# Side-chain requirements of a minibinder against an RNA polymerase sigma subunit

The surface that the binder covers on RNA polymerase subunit sigma, from Pseudomonadota, is largely helical, with aromatic and aliphatic side chains interspersed among charged ones. A 64-residue minibinder lays two helices across it. Every structure and every effect on binding described here is computed rather than measured.

Target sequence: MRDEVADEQLMEFYRDGDAGAFDVLYHRHKGGLYRYLFRLCKDKSVAEELFQDVWSNIIRSRERYQPAAKFSTFLYQVAHNRLIDHIRRKPELALSLDVEDEDCDSLADRIPADAGGQPEIQVERKRLIERLVENIAALPALQREAFLLREEAGLSLEEIAMATGVTPETAKSRLRYAVAKLRDGLRGLV

Starting binder: LNLEGLNFEERPLAILRHRAKEDFKIDDKVVAEAKAKGEDPVRALEIFFVSQNPERVLGSVLFN

Structure prediction before any mutation:
């Protein structure tokens, strides 16, 4: 029964004194949030630290949350901000956030028109999974983030833009380049 | 875990810290198994994540 209550209603219940409502919110989002953090920072202990920091921030910010925005958008906005702050404090991690977005336009432009139809997938499941993991990990960090926000959080382009503090055009470009690179990386398996 | 005396903000934080051990238990096992095999534990955990539902990731890539 509680599984049918919207996230926004659960936040209102929590704000009004229902601690169990927070537990439902946590349970719904814990997996996607952790995978997002881990796959961007690639360090399990850092991801766990950020994961707890994000939830602590949600608890402290409960009255700031506006019902007009989806809870998941707000959750991942907090997550993005905490992740960026962490990365900016460690110069070796900051290199992975360099503006590599600008060097990816040519790949999307080079996709042949006759590749618009997708071939039937006949590859071994193990090889496909390994190729996906490698290709996602090789994405520039900001493109990988946009992809993960759609994949793990279910955010729309507008919501990705809101969560990452960029224009909808920038969010669209990041996601388009990410998908194009991932498609190209699967070409040898299809 | 002692929740007595904790206020409205402190209770969820205490529950969160207590639950973190259980929530990451399977991931810790994946990492430990990879290390025992001499494999990259970050890659092993990423493979584990995608393996849970590869069709979700494929749908995002192939049909969007």

Each candidate adds mutations to the running best, which is initially the starting binder.

## Polar contacts and the aromatic patch

The first candidate changes Arg19 to Lys, Asp27 to Pro and Ser51 to Thr. Arg19 pairs with target Asp23 and rests on Tyr26, Asp27 grazes target Tyr34 and Lys44, and Ser51 makes a backbone hydrogen bond to target Arg125. The mutant should bind the target more avidly than the starting binder, and becomes the running best. Lys19 keeps both contacts, Pro27 settles on target Tyr34, and binder Ala20 gains target Phe51 and Gln52. Closer seating of the first helix may explain the gain, though no mutation is isolated.

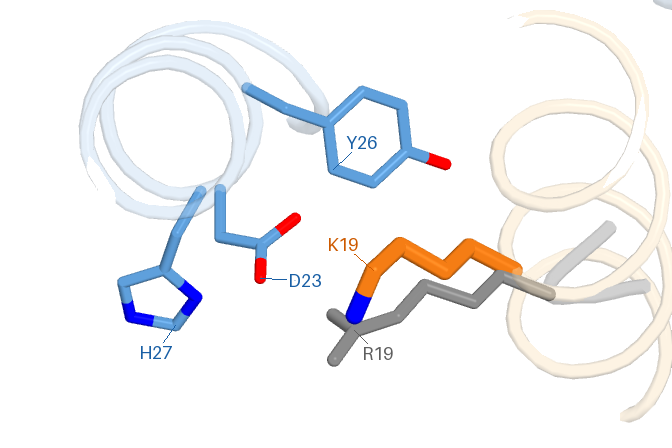
Arg19 to Lys beside target Asp23, Tyr26 and His27, with the old side chain gray, the new orange and the target's residues blue. Dashes in these pictures mark polar contacts in a single prediction; the description keeps to bonds found in a majority of the models.

Next come Lys19 to His, Asp23 to Met and Asn64 to Gln. Lys19 pairs with target Asp23, the binder's own Asp23 bonds to target Tyr26 and Lys30, and Asn64 makes a backbone hydrogen bond to target Arg183. Assessed against the target, this variant shows a large predicted loss in affinity. His19 trades the salt bridge for a hydrogen bond, Met23 lies against target Lys30, Tyr34 and Phe51, and Gln64 keeps the backbone bond. Losing the charge at position 19 may contribute.

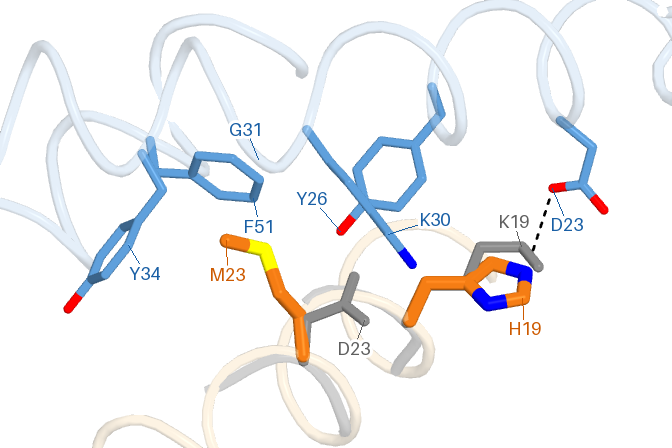
Asp23 to Met and Lys19 to His, with target Asp23, Tyr26, Lys30, Tyr34 and Phe51.

Pro27 to Ser, Phe49 to Met and Glu55 to Ala replace a proline on target Tyr34, a ring against target Tyr34, Arg35 and Phe38, and an acid paired with target Arg125. In the model, the variant looks like neither a better nor a worse binder than the running best. Ser27 hydrogen-bonds to target Tyr34 and Met49 keeps the ring's partners while adding Arg39, perhaps offsetting the lost salt bridge.

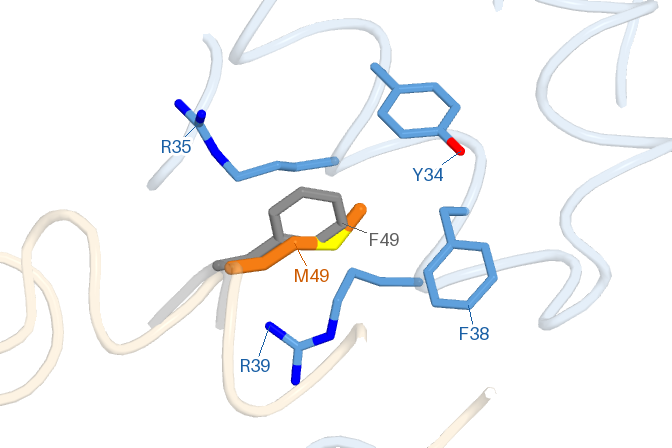
Phe49 to Met among target Tyr34, Arg35, Phe38 and Arg39.

Another candidate combines Arg17 to Asp, Lys19 to Arg and Arg43 to His. Arg17 skims target Gln52, while Lys19 and Arg43 form salt bridges with target Asp23 and Glu134, respectively. Predicted affinity is severely compromised. The binder cannot be placed reliably, so no contacts are available to explain the result.

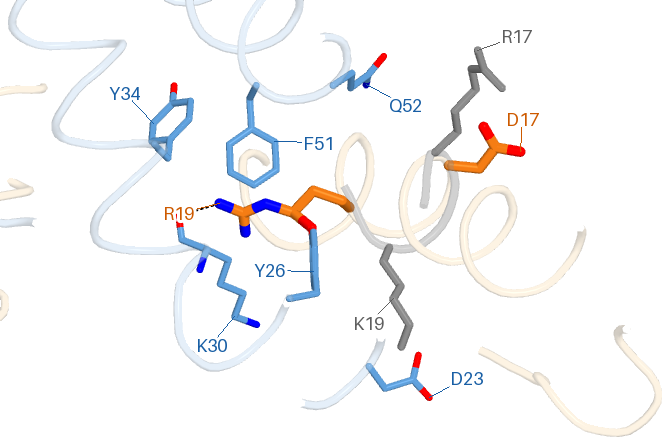
Lys19 to Arg and Arg17 to Asp, with target residues including Asp23, Tyr26 and Gln52.

## The second helix beside target Ile129

Pro54 to Tyr alters a residue lying on target Arg125 and Ile129. Relative to the running best, it makes the design a better predicted binder, and it is carried forward. Tyr54 keeps both partners and reaches target Leu128. The larger ring probably covers more nonpolar surface, and removing a proline may also ease the helix.

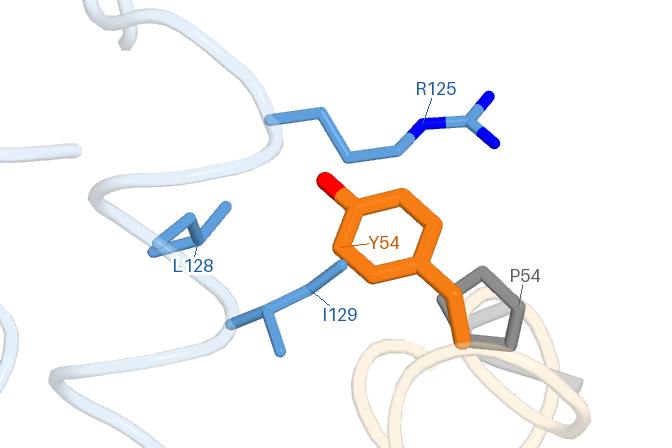
Pro54 to Tyr against target Arg125, Leu128 and Ile129.

## The first helix, from target Tyr14 to Tyr34

Arg17 to Lys changes a side chain only marginally in contact with target Gln52. The mutant is expected to bind just as the running best does. Lys17 is equally peripheral and keeps the charge, which likely explains the indifference.

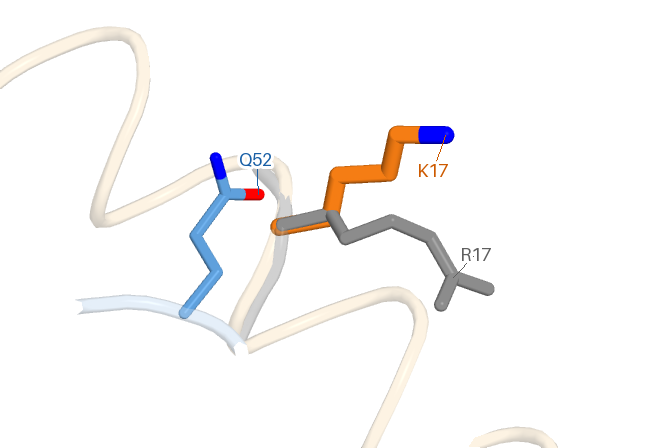
Arg17 to Lys near target Gln52.

Arg17 to Lys then recurs with Pro12 to Gln and Asn53 to His. Pro12 rests on target Ile59, while Arg17 and Asn53 only brush target Gln52 and Arg35. The computed result for this variant is a loss in affinity. Gln12 hydrogen-bonds to target Tyr14 and His53 to target Arg35, but binder Asp28 and Val42 lose packing around target Phe38, Lys42 and Lys44. Those losses may outweigh the new bonds.

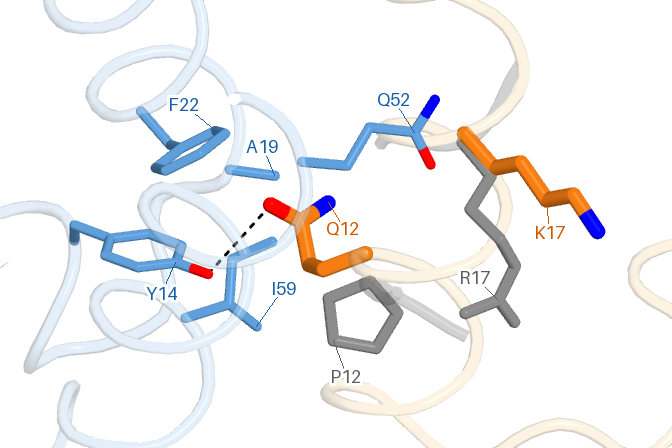
Pro12 to Gln and Arg17 to Lys, with target Tyr14, Ala19, Phe22, Gln52 and Ile59.

Pro12 to Gln alone again replaces the proline on target Ile59. As modelled, it looks neither better nor worse than the running best. Gln12 bonds to target Tyr14 and binder Phe8 gains packing nearby, but the second helix loses contacts with target Phe147 and Glu151, so the effects may cancel.

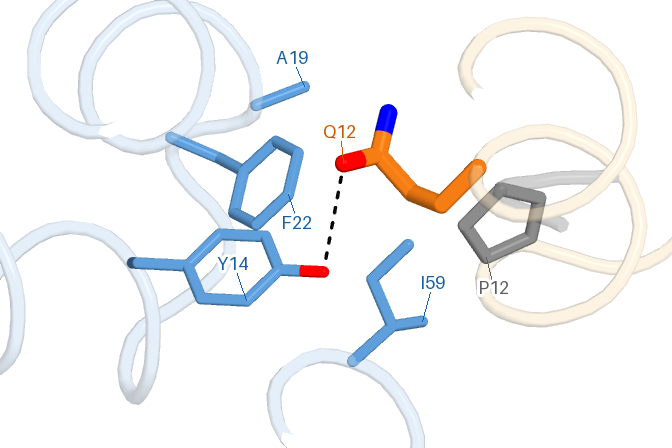
Pro12 to Gln beside target Tyr14, Ala19, Phe22 and Ile59.

Pro12 to Gln and Asn53 to His, at target Ile59 and Arg35, are next joined by Asp23 to Tyr. This binder aspartate hydrogen-bonds to target Tyr26 and pairs with Lys30. Predicted affinity is improved, and all three mutations are kept. Gln12 and His53 form their hydrogen bonds again, and Tyr23 lies against target Lys30, Tyr34 and Phe51. Since its companions bring no gain in earlier candidates, Tyr23 is the likeliest contributor, although it is never tested alone. Met23 reaches the same residues in a much poorer candidate, so either the aromatic ring matters or methionine's accompanying mutations do the harm.

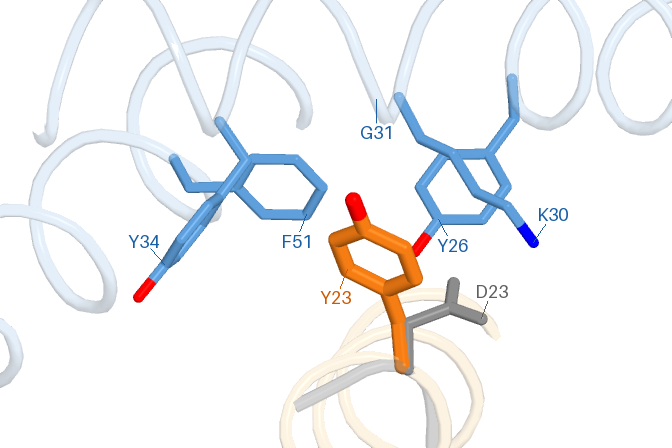
Asp23 to Tyr among target Tyr26, Lys30, Gly31, Tyr34 and Phe51.

## Nonpolar faces and their charged margins

Arg43 to Val, Leu62 to Glu and Phe63 to Tyr come together. Arg43 pairs with target Glu134, and Leu62 makes a backbone hydrogen bond to target Arg183, which Phe63 scarcely reaches. Relative to the running best, they make a poorer predicted binder. Val43 has no stable partner and Glu62 lacks the backbone bond, and either loss could be responsible.

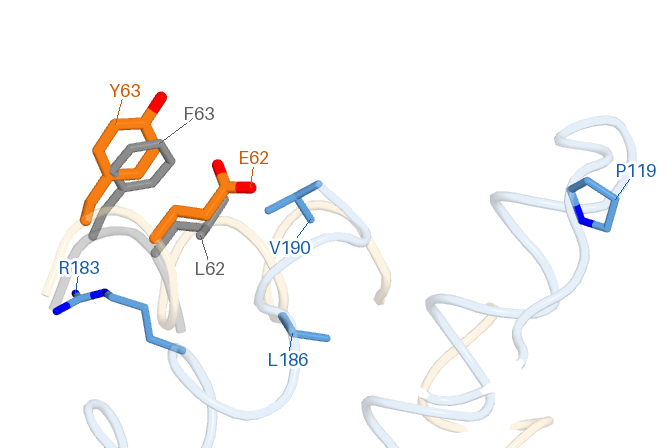
Leu62 to Glu and Phe63 to Tyr near target Pro119, Arg183, Leu186 and Val190.

The next candidate carries Glu9 to Ala, Leu16 to Lys and Phe24 to Ser. Glu9 touches target Arg60; Leu16 sits among target Tyr26, Trp55, Ser56 and Ile59; and Phe24 meets target Tyr34, Glu48, Phe51 and Gln52. The mutant is expected to bind far less avidly than the running best. The binder adopts a different pose in which none of the new residues holds a contact. Charging one nonpolar anchor and shrinking another probably unseats the first helix.

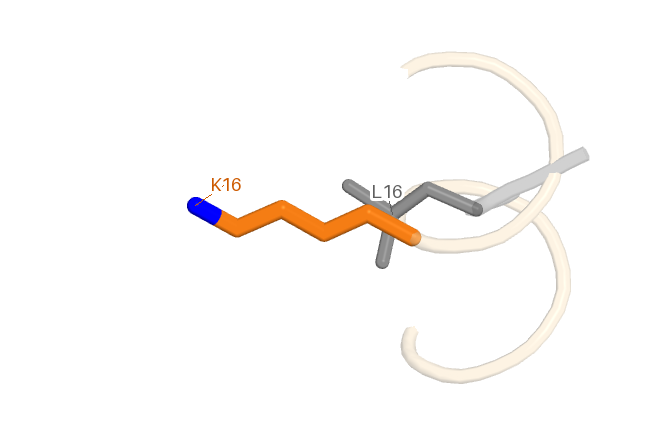
Leu16 to Lys, with the old binder laid onto the new pose and no target residue close enough to draw.

Phe8 to Gln, Phe24 to Tyr and Val31 to Thr also span this helix. Phe8 covers target Tyr14, Gly17, Ala19 and Arg62, Phe24 occupies the site just described, and Val31 touches target Lys44. Evaluated against the target, the variant shows no predicted change in affinity. Gln8 loses most of that packing, Thr31 retains its partner, and Tyr24 keeps most of its own while bonding to the backbone of target Glu48. Preserving the ring at position 24 plausibly preserves the fit.

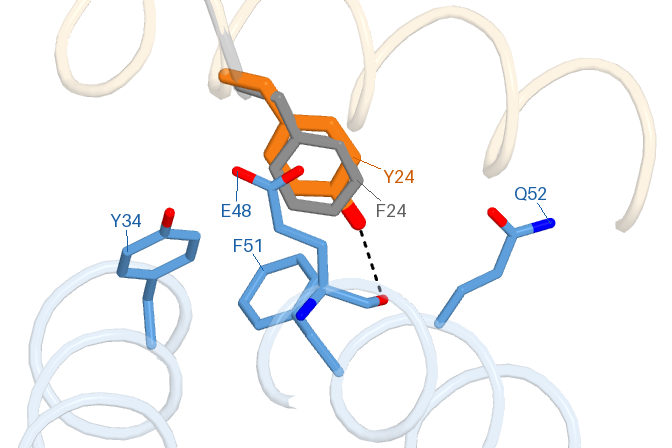
Phe24 to Tyr with target Tyr34, Glu48, Phe51 and Gln52.

On the second helix, Arg43 to Gln, Val50 to Ala and Phe63 to Ile alter the salt bridge to target Glu134, packing against target Ile129, Leu132 and Val133, and a glancing contact with target Arg183. The modelled variant looks like a worse binder than the running best. All three new residues make only faint contact, which suggests a cost from the lost charge pair, the smaller side chain at position 50, or both.

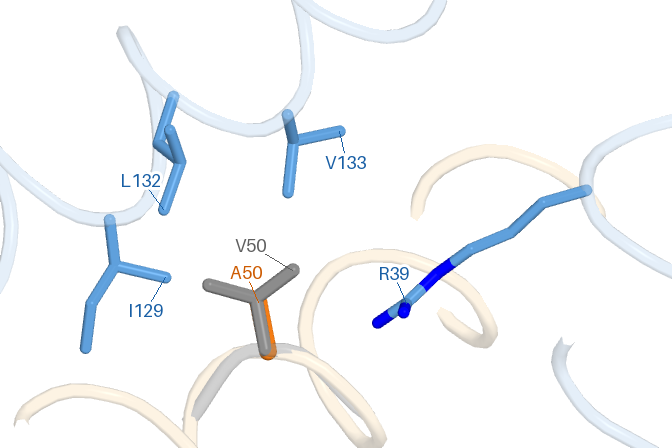
Val50 to Ala near target Arg39, Ile129, Leu132 and Val133.

Leu58 to Val shortens a side chain resting on target Leu128. Predicted affinity is unaltered. Val58 only grazes target Leu128 and Leu132, so close packing here appears dispensable.

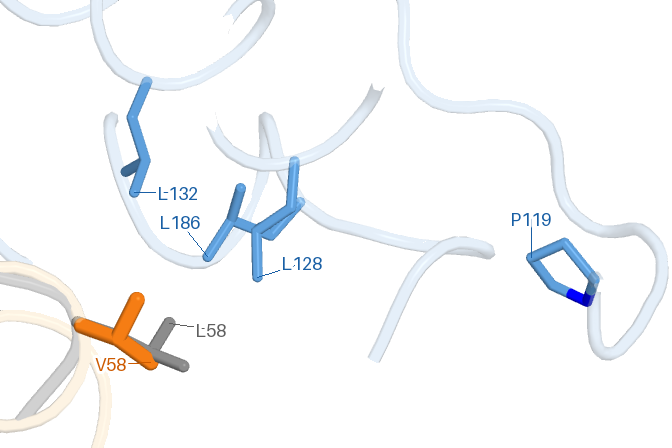
Leu58 to Val with target Pro119, Leu128, Leu132 and Leu186.

Gln12 to Asn, Glu46 to Asp and Ile47 to Val each remove one carbon. Gln12 bonds to target Tyr14, Glu46 pairs with target Arg39, and Ile47 lies on target Val133. Relative to the running best, they make an equivalent predicted binder. All three interactions survive, probably because each side chain keeps its chemistry and enough reach.

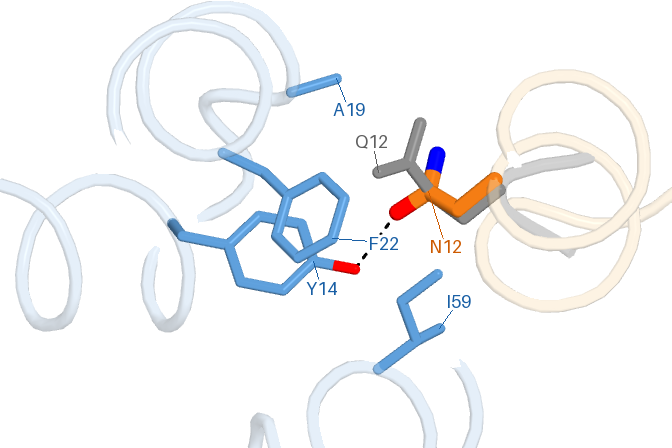
Gln12 to Asn beside target Tyr14, Ala19, Phe22 and Ile59.

## The interface as a whole

The best design carries Lys19, Pro27 and Thr51 from the first candidate, Tyr54 from the fifth, and Gln12, Tyr23 and His53 from the ninth. It is predicted to bind far better than the starting binder, with a confidently modelled interface.

Final binder: LNLEGLNFEERQLAILRHKAKEYFKIPDKVVAEAKAKGEDPVRALEIFFVTQHYERVLGSVLFN

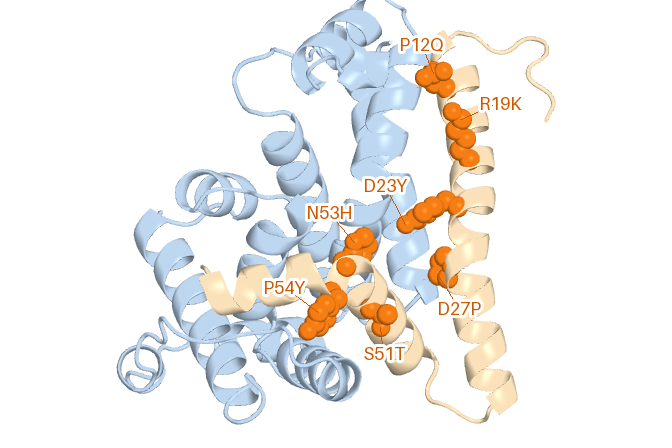
The final complex, with the target pale blue, the binder pale orange and side chains that differ from the start as orange spheres.

On the binder's first helix, the predictions favor a nonpolar Leu16 against target Trp55 and Ile59, aromatic rings at positions 23 and 24 against target Tyr34 and Phe51, and a positive charge at position 19 for target Asp23. On the second, they favor Tyr54 over target Leu128 and Ile129, valine's bulk at position 50, and Arg43 opposite target Glu134. Only the benefit of Tyr54 is isolated; the others are inferred from combined mutations.

Binder positions 12, 46, 47 and 58 accept slightly shorter side chains of similar chemistry, and position 17 accepts lysine. The predictions argue against combining a charge at position 16 with a small polar residue at 24, against giving up the salt bridges at 19 and 43, and against assuming that an added hydrogen bond improves binding.